Student: The target is a hemerythrin-like domain-containing protein from Sphaerotilaceae.

Target sequence: MSTLAWTDELVLNQPELDHTHEEFVALLNRYGDALDRGEDALPAFRELLAHTEEHFAMEERWMAATGFEPENCHSSQHAMVLNVMREVVRYADDLGDREPLTIVRTELSQWFPGHAEMMDAALVYTMQQRGFDPKTGECRDPAASALTASDAGTGAPREAVSACGSTTCGH

Starting minibinder: QAEADASELAAFLEAILEQFSLLKRFYLRLFKYMKRKDYDSETFIAVFKRFLDFYRDVSEVLRRRRRRAR

Structure prediction before any mutation:
């Protein structure tokens, strides 16, 4: 039984992000399988952490390119998860305490689907609205997209967008 | 259409708050473990405080909308 099953509910239809998320789920399952077999899970967890650091950095570059404030609702979840994962490795390496590895498996598996379906989906939507191309790193219409994200036709009200750190500060 | 949009917003904000609540419980569970082991938790607390600021901001938006709906 896998720690987290890949399902169509995780698909965001952004190729780079969907591939990265498939890799995250596979790495989470490898670490969980090591725990289930009574093997040392720390090497697999290190791979998951390294992947997650690159994963979140990629998303945060996209956020910056599409007008999000550096500290926002989405990046605050990233910071919390990375801090936990880094502390898990530190406890194993520096303190000889591997118990945190068993604690965080279930929590990561419960957290990730909602994060992807809410936070990452909102990022993908914003990228589409601003014509952002992940391959070039550029937005086709950044000025008009910024106004659209805050007001017209997004379906998200201005207050919710502001609370999550999408910026209209340039006005 | 405006009523449907307002209902969708409330559901979106509630889902965001549920996601934050799940992560809050996750973080506190590990924090409790750290305190029982007398581990240094200064960085943990600093990151958690920033997270709580955003949680409070989203909660405030939802409360304002519920008040207007009355």
């Amino acid at each position: 039984m896998s720690t987290l099953a890949w399902t169509d509910e995780l698909v965001l239809n952004q190729p780079e992000l969907d591939h990265t998320h498939e890799e995250f789920v596979a790495l989470l399952n490898r670490y969980g399988d090591a725990l289930d077999r009574g093997e040392d899970a720390l090497p697999a967890f290190r791979e998951l952490l390294a992947h997650t650091e690159e994963h979140f950095a990629m998303e945060e570059r996209w956020m910056a390119a599409t007008g999000f404030e550096p500290e926002n609702c989405h990046s605050s979840q990233h910071a919390m998860v990375l801090n936990v994962m880094r502390e898990v490795v530190r406890y194993a390496d520096d303190l000889g305490d591997r118990e945190p590895l068993t604690i965080v498996r279930t929590e990561l598996s419960q957290w990730f689907p909602g994060h992807a379906e809410m936070m990452d989906a909102a990022l993908v939507y914003t990228m589409q609205q601003r014509g952002f191309d992940p391959k070039t790193g550029e937005c086709r219409d950044p000025a008009a997209s910024a106004l659209t994200a805050s007001d017209a036709g997004t379906g998200a009200p201005r207050e919710a967008v502001s609370a999550c750190g999408s910026t209209t500060c340039g006005h | 259409q405006a009523e449907a949009d307002a209902s969708e917003l409330a559901a979106f904000l509630e889902a965001i708050l549920e996601q934050f609540s799940l992560l809050k419980r996750f973080y506190l569970r590990l924090f409790k473990y750290m305190k029982r082991k007398d581990y240094d938790s200064e960085t943990f607390i600093a990151v958690f405080k920033r997270f709580l600021d955003f949680y409070r901001d989203v909660s405030e938006v939802l409360r304002r909308r519920r008040r207007r709906a009355r």

Tutor: All structures and binding outcomes here are computational predictions, presumably reasonable guesses rather than measured results.

Student: What does Tyr39Gly do in the binder?

Tutor: It is expected to hurt. Tyr39, in the loop between the binder's helices, rests against the target's Tyr91 and Leu95. Glycine removes that ring and may loosen the loop, and the model finds no reliable placement.

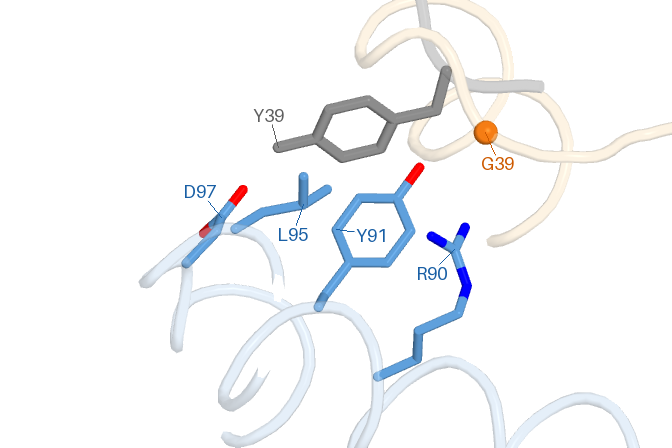
Tyr39Gly near target Tyr91 and Leu95, with the old side chain in gray, the new in orange and target residues in blue. Throughout, dashed lines are the polar contacts of just the one model drawn; the text follows the consensus of the predictions, so the two can differ.

Student: And Arg68Ala?

Tutor: Predicted binding is reduced, and the docking becomes uncertain. Arg68, late in the second helix, has no consistent target partner, so contacts don't explain this.

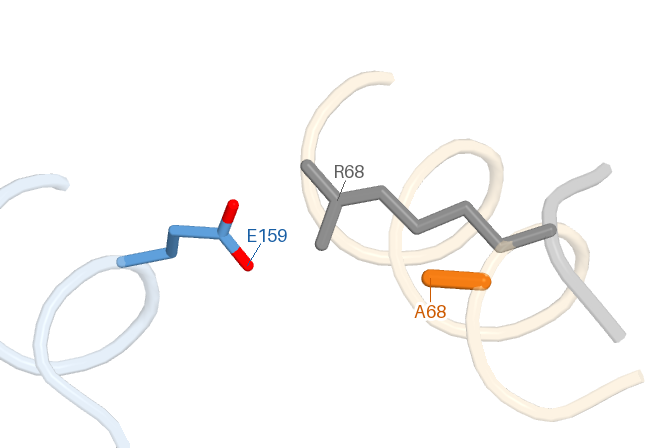
Arg68Ala overlaid on the earlier pose, near target Glu159.

Student: What about Phe44Leu?

Tutor: It is predicted to stabilize the complex greatly. In the second helix, leucine touches the target's Val84 and Glu87 just as phenylalanine does, but its smaller size may let the helices settle better. Binder Arg25 gains a salt bridge to target Glu107 and a hydrogen bond to Gln110, while binder Tyr27 bonds to the backbone of target Met80. Binder Val47 and Phe48 lose their packing on target Ala79 and Met80, respectively. This variant becomes the current lead.

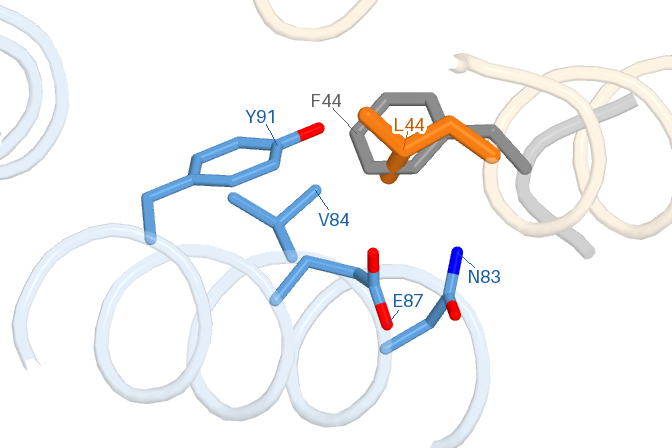
Phe44Leu beside target Val84 and Glu87.

Student: How does Leu23Met fare on that background?

Tutor: It is predicted to be very damaging. Leu23, in the first helix, sits against the target's Gln77, Met80 and Trp111. Methionine trades Gln77 for Val81, and binder Ser41 gains a hydrogen bond to target Glu87. Perhaps the longer, flexible chain fits less snugly.

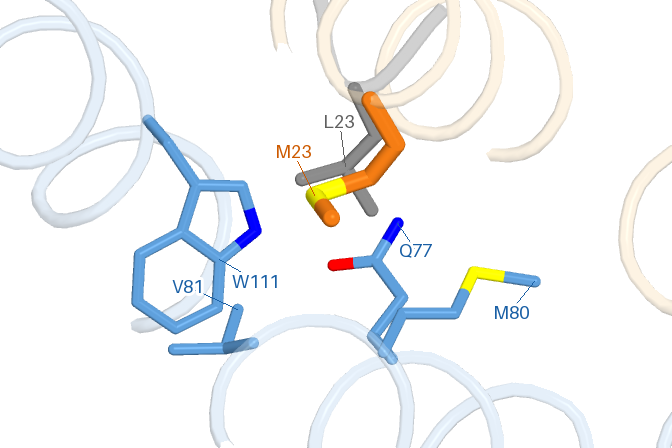
Leu23Met among target Gln77, Met80, Val81 and Trp111.

Student: And Leu23Asn?

Tutor: This is expected to reduce affinity sharply, with no dependable binding position. Asparagine is about leucine's size but polar, so both shape and hydrophobicity seem to matter here.

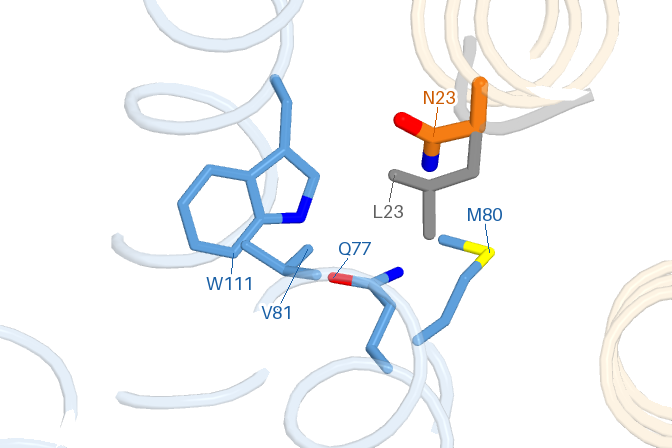
Leu23Asn with target Gln77, Met80 and Trp111.

Student: What happens with Tyr39Trp?

Tutor: Predicted binding is greatly reduced. In the current lead, Tyr39 lies against the target's Tyr91, Leu95 and Asp97 and hydrogen-bonds to Asp97. Tryptophan is bulkier and lacks the hydroxyl, and the model cannot place this variant confidently. Taken with glycine, this suggests a need for tyrosine's particular size and polar tip.

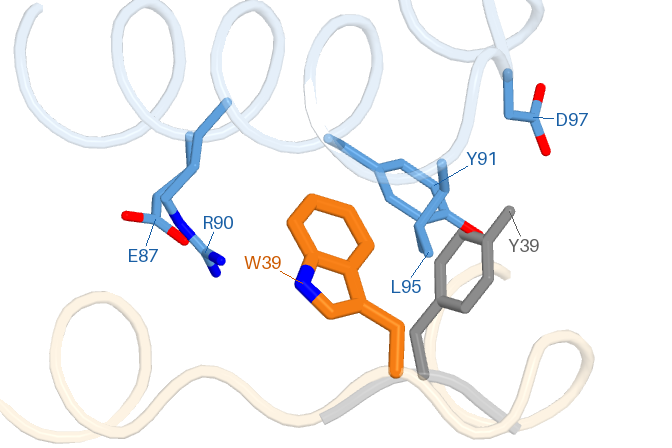
Tyr39Trp near target Tyr91, Leu95 and Asp97.

Student: What about Gln19Tyr?

Tutor: It is predicted to destabilize the complex substantially. Gln19, in the first helix, fits against the target's Gly114 and hydrogen-bonds to the His115 backbone. Tyrosine instead touches and bonds to Gln77. The binder shifts, and its Ile16, Leu30 and Thr43 lose contacts, so the ring may be too large.

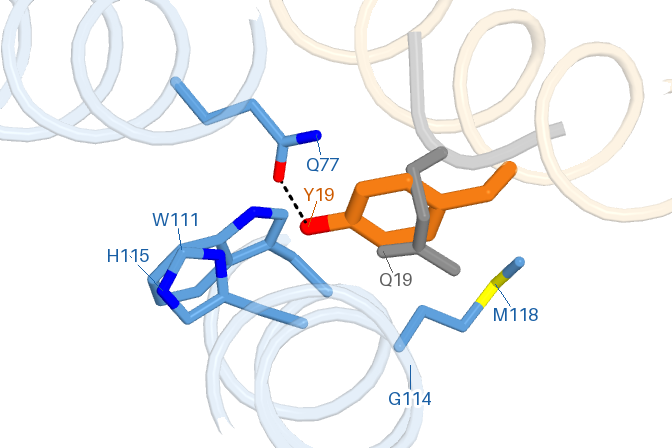
Gln19Tyr near target Gln77, Gly114 and His115.

Student: And Asp5Glu?

Tutor: Predicted binding is essentially unchanged. The charge is preserved, and neither residue, early in the first helix, steadily touches the target. The current lead stays.

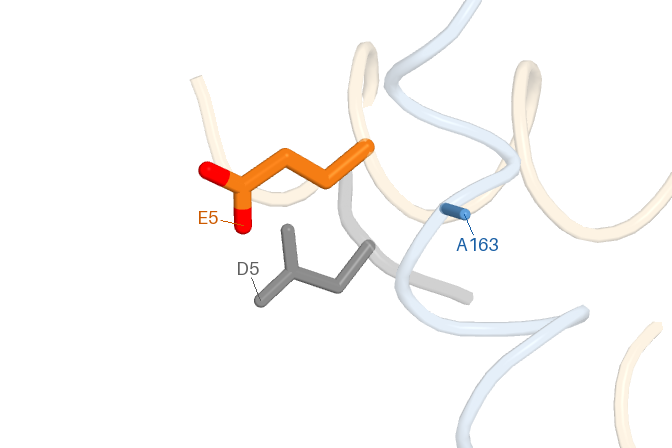
Asp5Glu with target Ala163.

Student: How about Phe12Ile?

Tutor: That is expected to hurt badly. Phe12, in the first helix, lies on the target's Met119 and Ala122, whereas isoleucine finds no lasting contact. The binder moves, and its Leu30 leaves target Ile103.

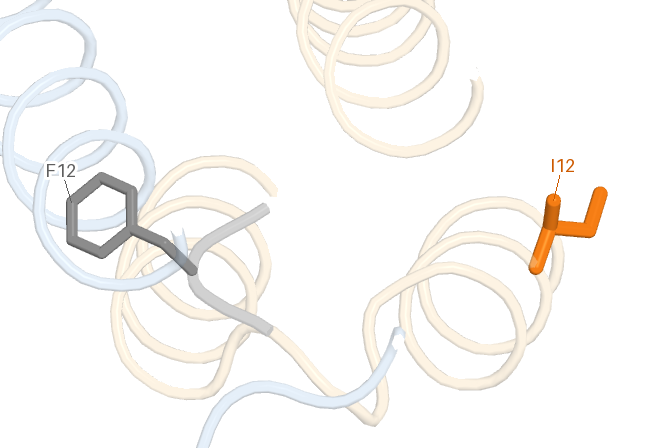
Phe12Ile, with the earlier binder overlaid on the new pose and no target residue close enough to draw.

Student: What does Tyr27Phe do?

Tutor: The replacement is predicted to be severely damaging. Tyr27, in the first helix, presses on the target's Met80 and Val84 and hydrogen-bonds to Asn83 and the Met80 backbone. Phenylalanine lacks only the hydroxyl, yet no convincing placement emerges, suggesting that those bonds help position the binder.

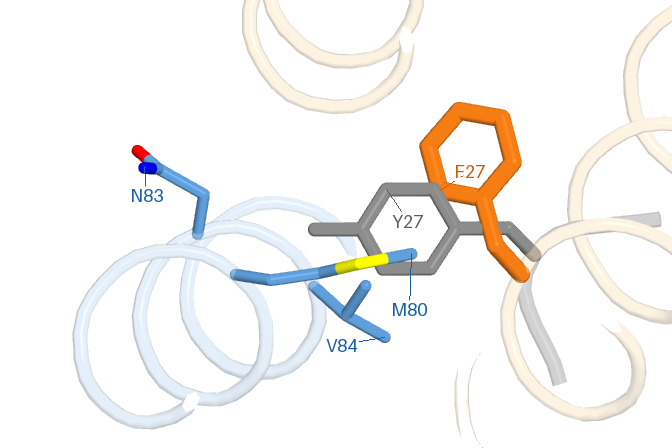
Tyr27Phe beside target Met80, Asn83 and Val84.

Student: And Phe12Ser?

Tutor: It is predicted to be tolerated, without displacing the current lead. Serine also gives up the target's Met119 and Ala122, so losing the ring cannot alone explain the isoleucine result. Here binder Leu30 gains packing on target Val88, Pro100 and Val104, which may offset that loss and others at binder Tyr39 and Thr43.

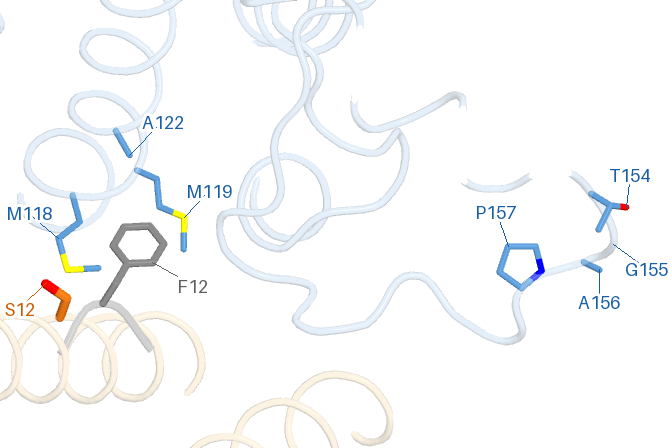
Phe12Ser near target Met118, Met119 and Ala122.

Student: What about Leu44Ile?

Tutor: It is expected to reduce affinity. Isoleucine still meets the target's Val84 and Glu87, and binder Val58 even gains target Cys164, so the contacts offer no clear reason. Branching next to the backbone may suit this helical site less well.

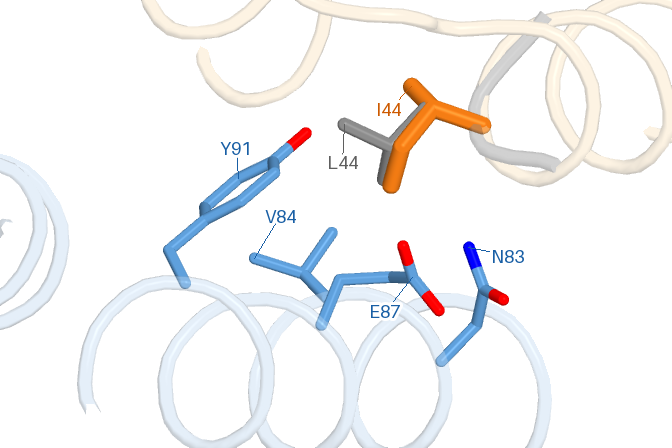
Leu44Ile beside target Val84 and Glu87.

Student: How does Arg29Ala fare?

Tutor: Predicted binding falls steeply. Arg29, in the first helix, leans on the target's Ile103 and forms a salt bridge with Glu107. Alanine only grazes Ile103, and the binder docks differently, probably for want of both reach and charge.

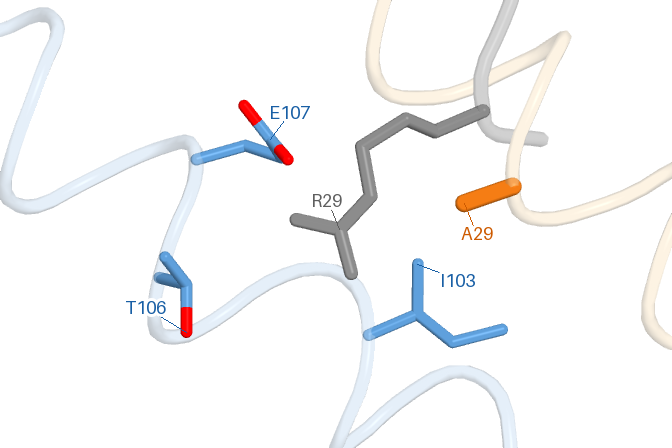
Arg29Ala near target Ile103 and Glu107.

Student: And Phe20Ser?

Tutor: Predicted binding is about the same, so the current lead remains. Phe20, in the first helix, covers the target's Gln77 and Met80, while serine has no stable partner. The binder adopts a different pose, however, so the ring may still matter to the original arrangement.

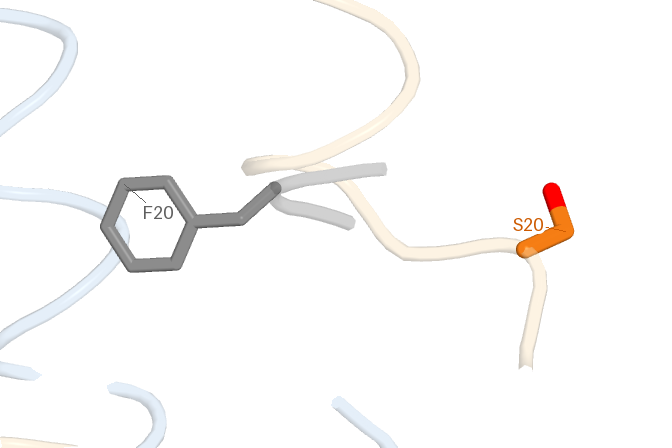
Phe20Ser, with the earlier binder overlaid on the new pose and no target residue within drawing range.

Student: What happens with Leu22Tyr?

Tutor: It is predicted to destabilize the complex markedly. Leu22, in the first helix, merely brushes the target's Glu107, Gln110 and Trp111. Tyrosine makes no regular contact, the binder shifts, and its Thr43 leaves target Glu87. This edge may have little room for a ring.

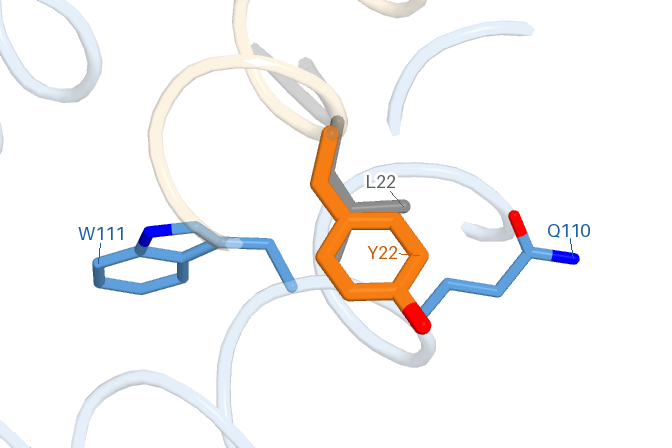
Leu22Tyr near target Gln110 and Trp111.

Student: And Phe20Met?

Tutor: That is expected neither to help nor to hurt, and it is not kept. Methionine only skims the target's Ser76 and Gln77. As the binder shifts, its Tyr27 loses its hydrogen bonds and its hold on target Val84. New packing, of binder Leu30 on target Val88 and Pro100 and of binder Tyr33 on target Tyr91, may compensate.

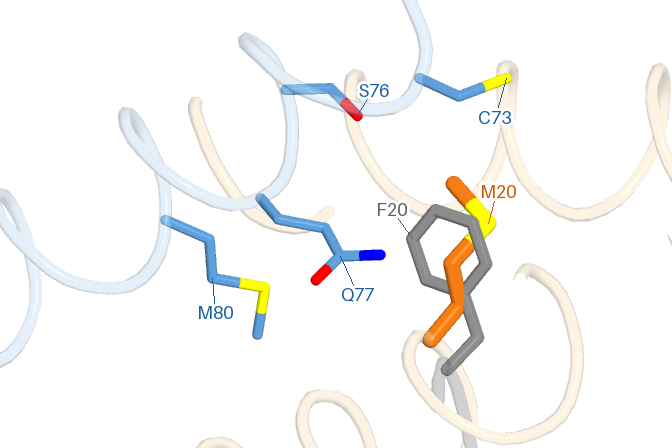
Phe20Met near target Ser76, Gln77 and Met80.

Student: What about Arg29Lys?

Tutor: It is expected to enhance affinity, and it becomes the current lead. Lysine preserves the contact with the target's Ile103 and the salt bridge to Glu107. The pose shifts: binder Gln19 exchanges its bond to target His115 for one to Gln77, binder Leu30 gains target Val88, and binder Tyr39 releases target Asp97. The benefit may come from this reseating around a slimmer positive side chain.

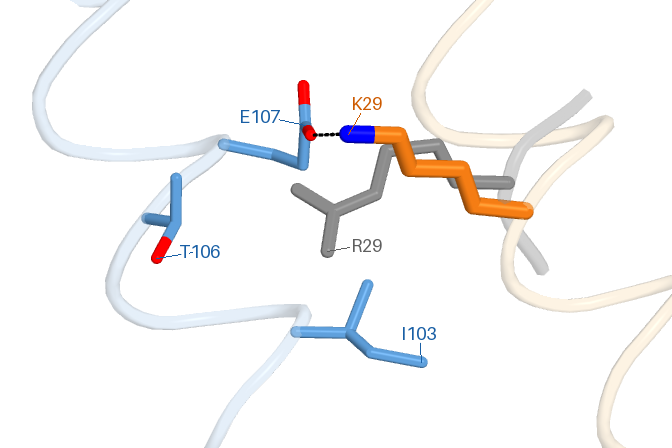
Arg29Lys beside target Ile103 and Glu107.

Student: How does Val58His do on that background?

Tutor: Predicted binding is reduced. Val58, in the second helix, lightly touches the target's Cys73. Histidine meets Ser76 instead, in a different overall pose, perhaps because the larger polar ring fits the earlier one poorly.

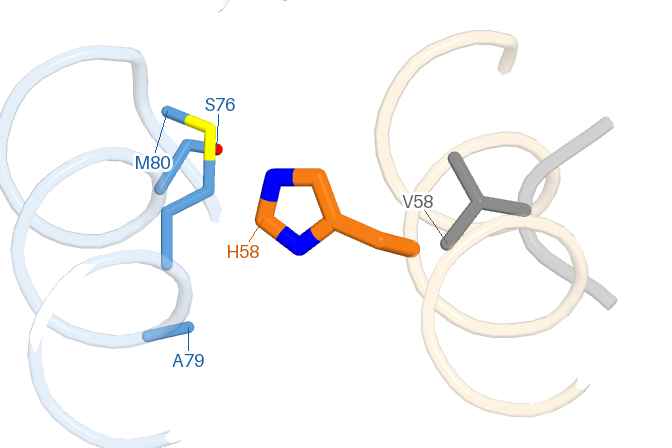
Val58His, with the earlier binder overlaid on the new pose, near target Ser76, Ala79 and Met80.

Student: Which design comes out best?

Tutor: The one carrying Phe44Leu and Arg29Lys. Its predicted binding is greatly improved over the start, and its interface is modelled with confidence.

Final sequence: QAEADASELAAFLEAILEQFSLLKRFYLKLFKYMKRKDYDSETLIAVFKRFLDFYRDVSEVLRRRRRRAR

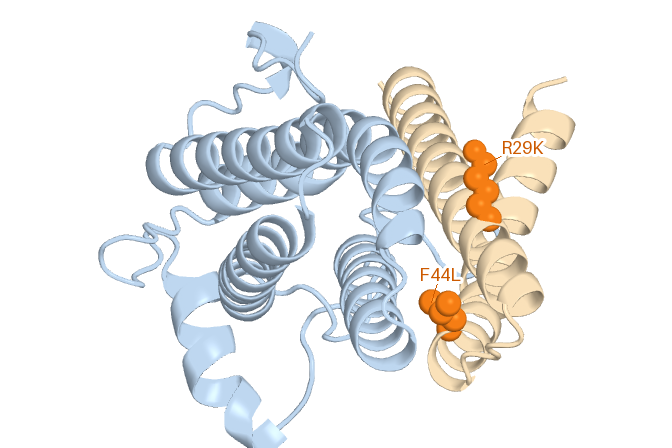
The whole final complex, with the target in pale blue, the binder in pale orange and the replaced side chains as orange spheres.

Student: So what does this target want from a binder?

Tutor: The predictions favor well-fitted hydrophobic side chains along the target's helices, held in register by polar contacts. Binder position 23 prefers leucine against target Met80 and Trp111, and position 44 prefers leucine against Val84 and Glu87. Binder Phe26, Leu30 and Tyr33 extend the packing over target Val104, Val88 and Pro100, though no replacement tests them.

For the polar contacts, the predictions favor binder Tyr27 with its hydroxyl toward target Asn83, binder Tyr39 beside target Tyr91 and Leu95, and binder Gln19 near target Gly114. Position 29 needs a long positive side chain, preferably lysine, to pair with target Glu107, which binder Arg25 also reaches.

They argue against larger rings at binder positions 19, 22, 39 and 58, isoleucine at 12 or 44, and alanine at 29 or 68. Positions 5 and 20 appear more forgiving and 12 accepts serine, although replacements at 20 move the binder.